# A minibinder and its variants against a Pseudomonas CdiI protein

The starting design is a 68-residue minibinder of four helices, set against a CdiI immunity protein domain-containing protein from Pseudomonas. All structures and outcomes here come from computation, not experiment.

Target sequence: MLKWPLFDLPFEPLLSYWLGGISTYDLEDTLGVTLSAYDPNNKDDRERIIKGFLLNDFDDLTYRHRYLMFKVLEEALKLPDFDFSTQFESDYDANTSMAWDETEIDDPRGFFEDIYKLASEEWKADLHKASLEDQSTW

Starting design: SQEERLLLFFIKNLNTLTPKQRRDTISRLSDADLEMLKRAVEFAGDGSVQAVMDTIERVMAENAAAAQ

Co-folded model of the target and the binder:
Amino acid sequence: MLKWPLFDLPFEPLLSYWLGGISTYDLEDTLGVTLSAYDPNNKDDRERIIKGFLLNDFDDLTYRHRYLMFKVLEEALKLPDFDFSTQFESDYDANTSMAWDETEIDDPRGFFEDIYKLASEEWKADLHKASLEDQSTW
Amino acid sequence: SQEERLLLFFIKNLNTLTPKQRRDTISRLSDADLEMLKRAVEFAGDGSVQAVMDTIERVMAENAAAAQ
């Protein structure tokens, strides 16, 4: 069973882990200011957000961790009625806040489709290597 | 350092969870891991993760009470 790199804790990724790099609760004056320079609905800015704040968060993990992150996204995208807007919802009573909430993202599913495309390109060798392994031995 | 980046990544993902999920995850950590995580949050110098810190401290207090 694959563990977190520093903890004796099973690595069981949730779809929400994908947006960790744009979670701004308690970061409004730092990360929030930095992210405010981007328009998440502009094609070029969206790619800059994904590559610069989301994909690179996984660089220090192993290729097996990146594979599991990729698979959780792939499985969610296979569900045609899955509501990706919920991933952008802020709830200050629950201590969650995103750089852009669900009313500010024009196409939440499209945002995650863009993540999937860019991750599949950037992690191509890693994903192929992991897919050839018996994941039950992880 | 790589260790600091991995700790920050873990903290960042805790911040994306509901309060119940966050508490359930933190509760599974050993006392040694909780101290390491607390130190990392304090050392980062980023006031960004008070909800995570509050949860760590609550779990540590609960663990101390249970050991008595």

The binder's first helix lays Leu6, Leu7, Phe9 and Phe10 on a hydrophobic patch that includes target Trp4, Leu6, Phe7 and Phe58. Alongside, binder Arg5 and Lys12 form salt bridges with target Asp60 and Asp57. Each design below mutates the best binder so far, called the incumbent.

## Arginine 22 to lysine and leucine 29 to phenylalanine

Binder Arg22, in helix 2, grazes target Ala94 and Asn95, while the binder's loop residue Leu29 rests on target Phe7. With lysine and phenylalanine in their places, the binder is predicted to bind less avidly. Lysine grazes only Ala94, and the new ring meets target Phe7 and Leu9. The added contact does not explain the loss, and neither mutation can be blamed alone.

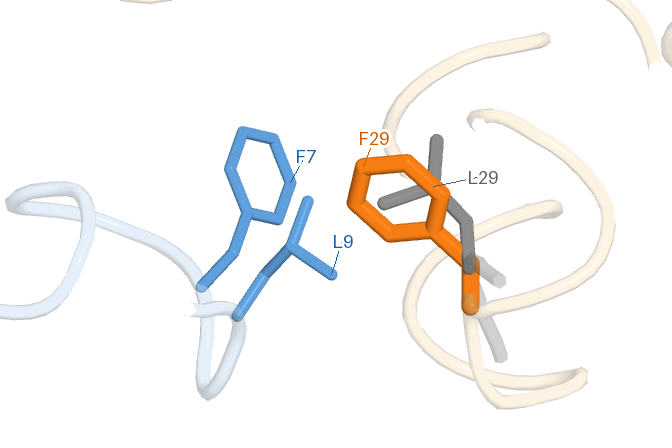
Leucine 29 to phenylalanine, with the old side chain gray, the new one orange, and target Phe7 and Leu9 blue. Only one of the repeated predictions is pictured each time, with dashes for its possible hydrogen bonds; some don't hold up in repeat predictions, and the text doesn't count them.

## Phenylalanine 9 to aspartate and phenylalanine 10 to proline

In helix 1, binder Phe9 touches target Trp4, Asp57, Phe58 and Leu61, and binder Phe10 touches target Trp4, Phe7 and Leu9. Predicted affinity with aspartate and proline here is severely compromised. The binder can no longer be placed reliably. Plausibly, aspartate brings charge into a greasy site while proline disrupts the helix.

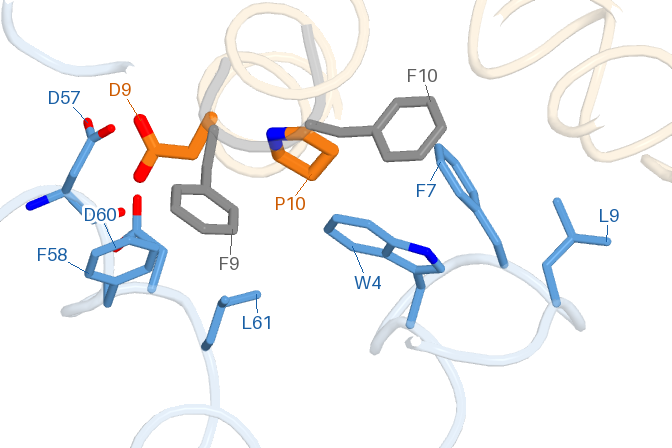
Phenylalanine 9 to aspartate and phenylalanine 10 to proline, with target Trp4, Phe7, Asp57 and Phe58.

## Arginine 28 to lysine

Binder Arg28, in helix 2, lies against target Leu9 and Pro10 and pairs with target Glu12. Lysine leaves the modelled hold about as it was. Only the Leu9 contact survives, suggesting that the salt bridge contributes little.

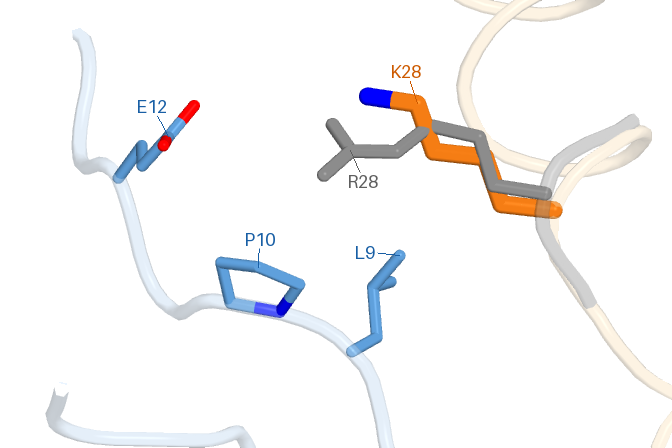
Arginine 28 to lysine, with target Leu9, Pro10 and Glu12.

## Proline 19 to arginine

Binder Pro19, also in helix 2, touches target Ala94. With arginine here, the binder is expected to bind much as before. Arginine meets target Asp93 instead and hydrogen-bonds to its backbone, perhaps an even trade.

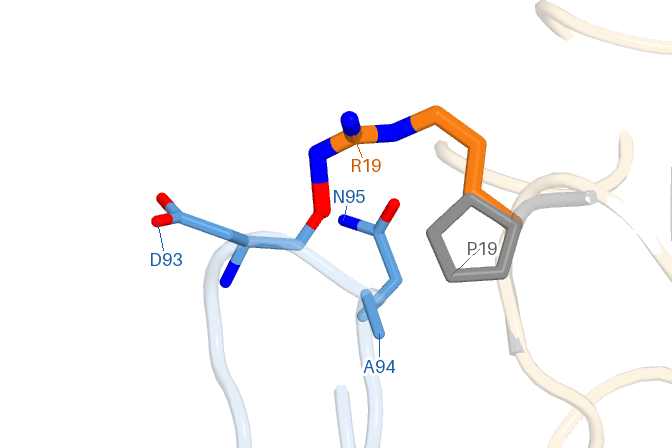
Proline 19 to arginine, near target Asp93, Ala94 and Asn95.

## Proline 19 to leucine

The same binder proline, beside target Ala94, now becomes leucine. Computed affinity is essentially unaltered. Leucine touches target Asp93 as well as Ala94, but such dissimilar side chains faring alike suggests a peripheral position.

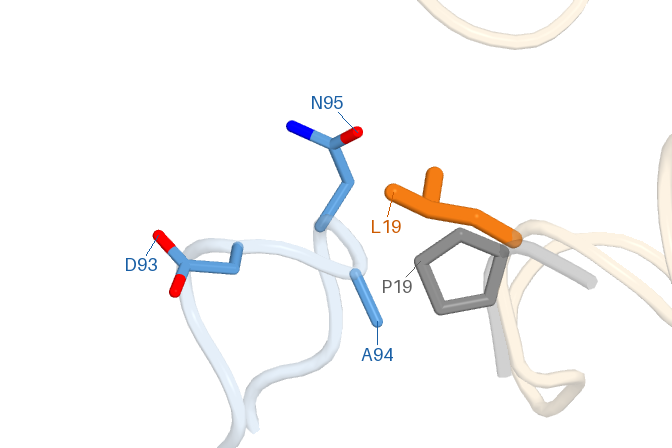
Proline 19 to leucine, near target Asp93, Ala94 and Asn95.

## Leucine 29 to tyrosine

Binder Leu29, on target Phe7, is mutated alone this time. Tyrosine leaves the predicted hold looser than the incumbent's. It loses Phe7 and merely brushes target Trp4, so a bulky ring probably fits this loop position less well than leucine.

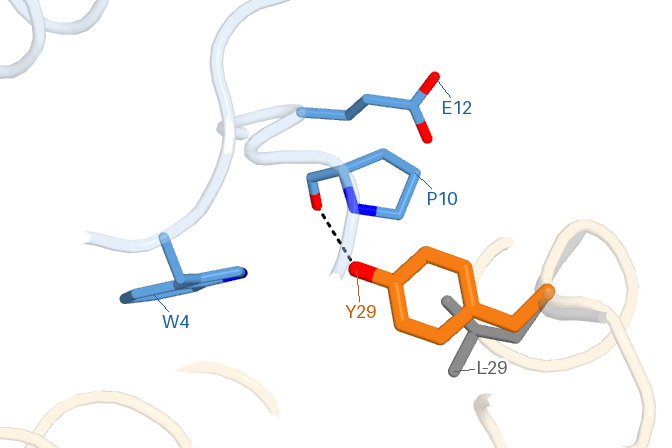
Leucine 29 to tyrosine, with the old binder overlaid on the new pose, and target Trp4, Pro10 and Glu12.

## Aspartate 33 to glutamate

Binder Asp33, in helix 3, also touches target Phe7. With glutamate, the binder is predicted to bind more avidly, and this design becomes the incumbent. Glutamate keeps Phe7 and hydrogen-bonds to the backbone of target Asp8. Its extra methylene may ease the reach in this setting, though the bond alone need not explain the gain.

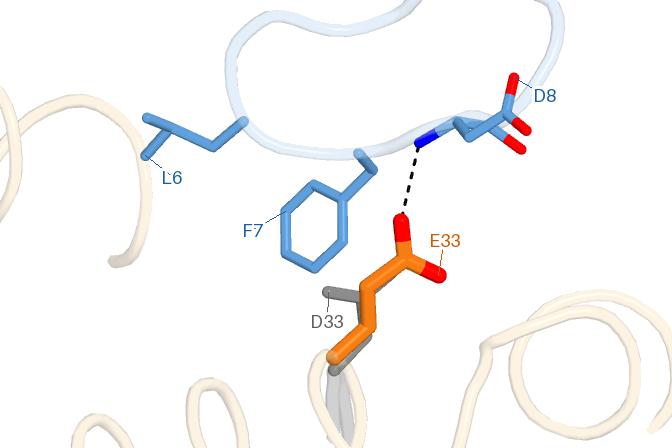
Aspartate 33 to glutamate, with target Leu6, Phe7 and Asp8.

## Phenylalanine 10 to methionine

Binder Phe10 sits among target Trp4, Phe7 and Leu9. Modelled affinity with methionine is about the same. The Leu9 contact goes, while the backbone of binder Gln50 gains a hydrogen bond to target Asp26. A flexible hydrophobic chain seems an adequate substitute for the ring.

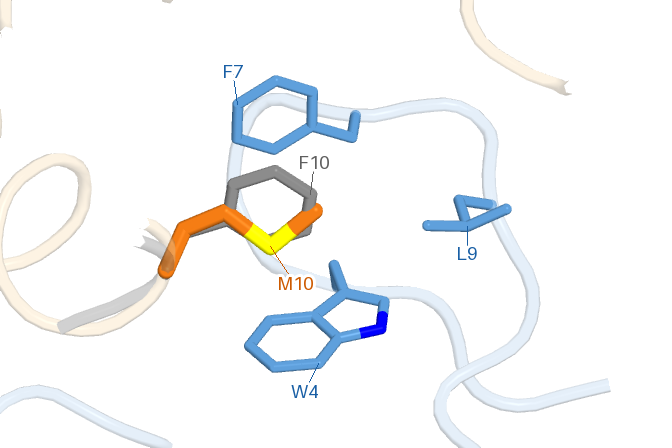
Phenylalanine 10 to methionine, among target Trp4, Phe7 and Leu9.

## Phenylalanine 9 to valine and asparagine 13 to alanine

Binder Phe9 contacts target Trp4, Asp57, Phe58 and Leu61; a helical turn away, binder Asn13 meets target Trp4 and Tyr17. Valine and alanine together leave the predicted hold tighter, and both are carried forward.

Valine keeps target Asp57 and Phe58, and alanine keeps both of asparagine's partners. Elsewhere, binder Leu6 reaches target Leu61, and binder Asn15 and the Gln50 backbone hydrogen-bond to target Ser23 and Asp26, respectively. Smaller side chains may let the helix settle more favorably, but the credit belongs to the pair.

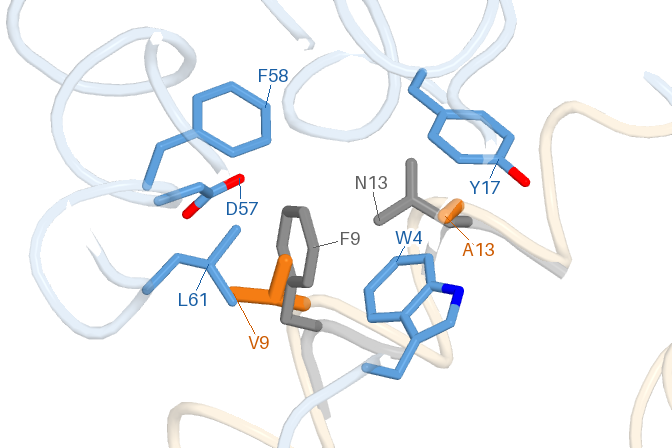
Phenylalanine 9 to valine and asparagine 13 to alanine, with target Trp4, Tyr17, Asp57 and Phe58.

## Alanine 51 to serine

Binder Ala51, in helix 4, rests against target Asn95. With serine, the binder is expected to bind about as avidly as the incumbent. The contact persists, and a hydrogen bond forms to target Asp26. That bond uses the binder's backbone, so the hydroxyl probably adds little.

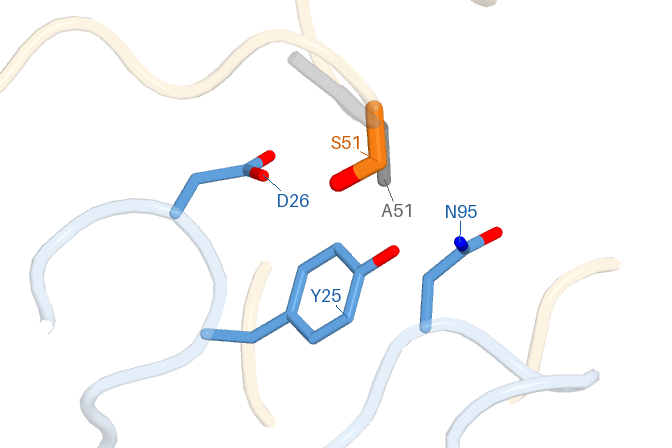
Alanine 51 to serine, with target Tyr25, Asp26 and Asn95.

## Glutamate 3 to aspartate

Binder Glu3, early in helix 1, leans on target Leu6. Predicted affinity with aspartate is effectively unchanged. The shorter acid keeps the contact, so length seems unimportant here.

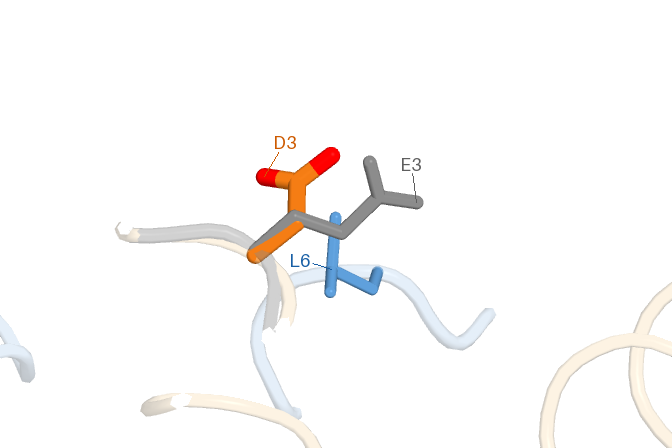
Glutamate 3 to aspartate, beside target Leu6.

## Leucine 37 to proline

Binder Leu37, in helix 3, only skims target Phe7. Proline loosens the computed hold. It lies more fully against Phe7, but neighboring binder Met36 loses target Leu6. Lacking an amide hydrogen, proline probably distorts the helix.

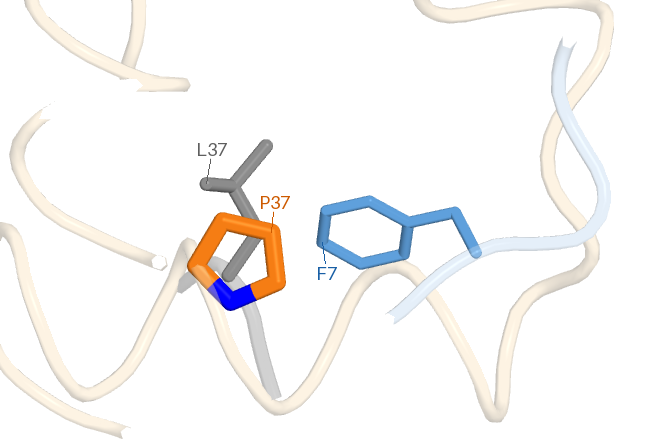
Leucine 37 to proline, beside target Phe7.

## Glutamate 3 to arginine and glutamate 33 to aspartate

Binder Glu3 touches target Leu6, while binder Glu33 engages target Phe7 and the Asp8 backbone. With arginine and aspartate, the binder is predicted to bind much as before, so the incumbent keeps both glutamates.

Arginine scarcely reaches target Leu6, aspartate retains both interactions, and binder Arg28 regains its salt bridge to target Glu12. Glutamate's earlier advantage at position 33 may depend on context, or these mutations may offset each other.

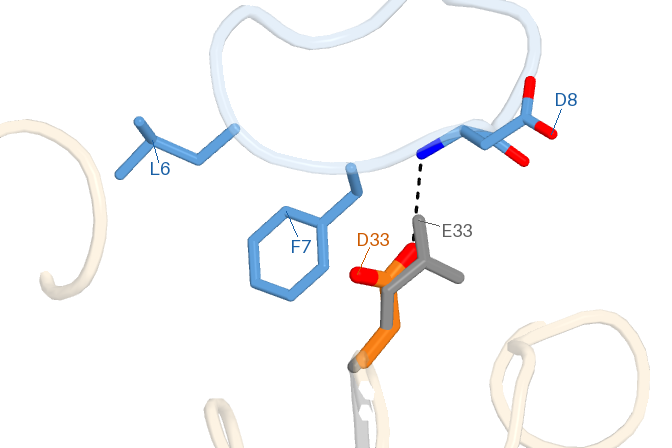
Glutamate 33 to aspartate, with target Leu6, Phe7 and Asp8.

## Glutamine 50 to aspartate

Binder Gln50, in helix 4, hydrogen-bonds through its backbone to target Asp26. Computed affinity with aspartate is roughly unaltered. The bond survives, although the new acid lies near Asp26, binder Asp46 nears target Asp29, and binder Asn15 loses target Ser23. The contacts do not explain why these apparent penalties are tolerated.

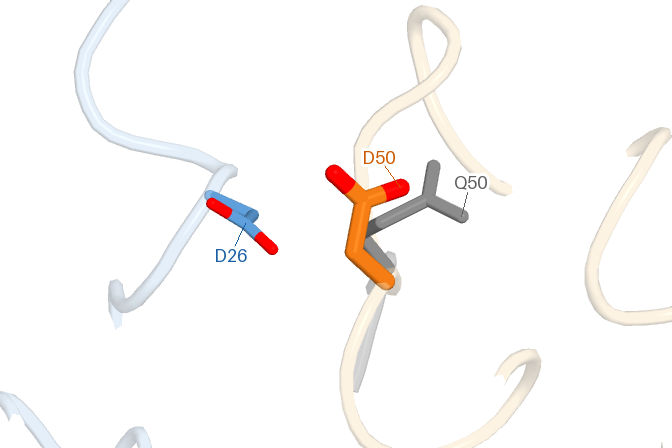
Glutamine 50 to aspartate, beside target Asp26.

## Glutamate 3 to asparagine and threonine 16 to tryptophan

At opposite ends of helix 1, binder Glu3 touches target Leu6 and binder Thr16 hydrogen-bonds to target Ser16. Asparagine and tryptophan leave the modelled hold looser.

Asparagine keeps its neighbor, while tryptophan spreads over target Ser16, Tyr17, Leu19, Gly20, Thr96 and Met98 without the hydrogen bond. Binder Val9 loses target Asp57 and Phe58, and binder Asn15 loses target Ser23. The indole may lever the helix away, though this design does not isolate it.

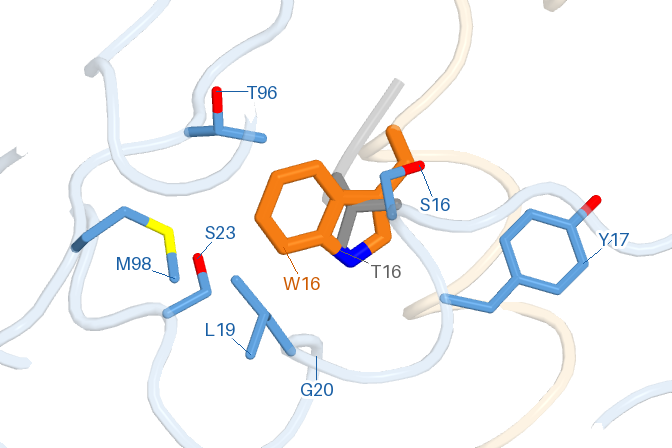
Threonine 16 to tryptophan, with target residues including Ser16, Tyr17, Leu19 and Met98.

## Leucine 29 to proline

In the incumbent, binder Leu29 contacts target Phe7 and Leu9. With proline, the binder is predicted to bind far less avidly. Proline finds no lasting partner, and binder Asn15, Arg28 and Gln50 lose contacts too. Such scattered losses suggest that a reshaped loop shifts the whole binder.

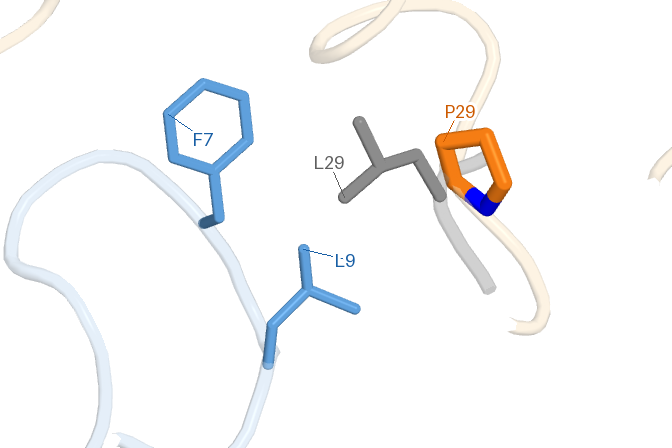
Leucine 29 to proline, with target Phe7 and Leu9.

## Valine 49 to phenylalanine

Binder Val49, in the loop before helix 4, hardly reaches target Asp26. Predicted affinity with phenylalanine is improved, making this the incumbent. The ring settles on target Leu27, and binder Asn15 adds a hydrogen bond to the backbone of target Tyr25. The larger side chain probably covers hydrophobic surface beyond valine's reach.

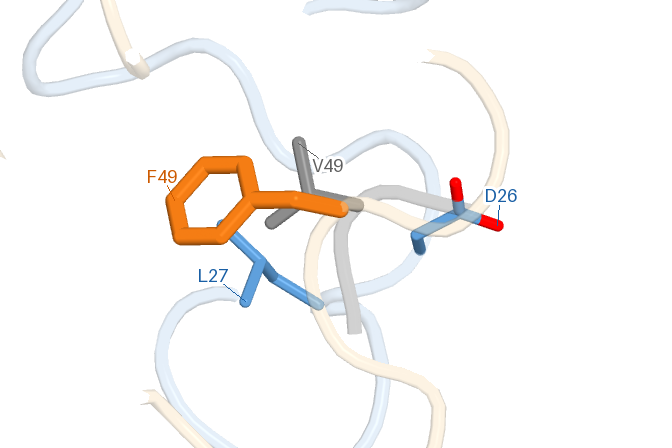
Valine 49 to phenylalanine, with target Asp26 and Leu27.

## The final design and what the target wants

The best design combines aspartate 33 to glutamate, phenylalanine 9 to valine, asparagine 13 to alanine and valine 49 to phenylalanine. Its interface is confidently modelled, and it is predicted to bind far better than the start.

Final design: SQEERLLLVFIKALNTLTPKQRRDTISRLSDAELEMLKRAVEFAGDGSFQAVMDTIERVMAENAAAAQ

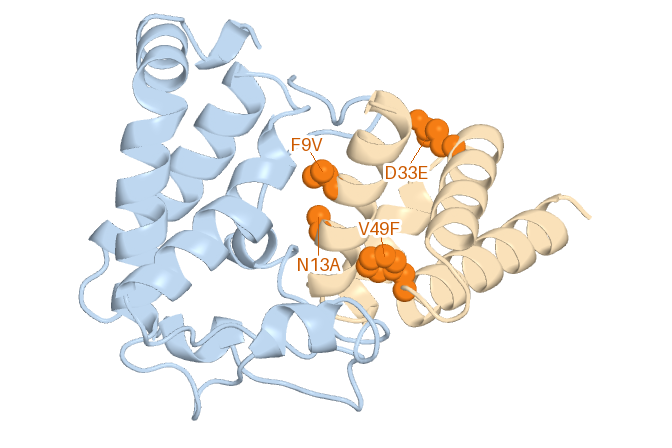
The final complex, with the target pale blue, the binder pale orange, and side chains that differ from the start as orange spheres.

The predictions favor hydrophobic side chains at binder positions 6, 7, 10, 29 and 36, gathered around target Trp4, Leu6, Phe7 and Leu9. Position 10 accepts phenylalanine or methionine, whereas position 29 does best with leucine. Binder Arg5 and Lys12 pair with target acids, though their contribution is untested.

They also favor valine and alanine together at binder positions 9 and 13, an acid at 33 facing the target's Asp8 backbone, and phenylalanine at 49 against target Leu27. Binder positions 3, 19, 28, 50 and 51 tolerate the single mutations tried.

The models argue against proline at binder positions 29 and 37, aspartate at 9 with proline at 10, an aromatic ring at 29, and probably a bulky replacement for Thr16, even one that touches more of the target.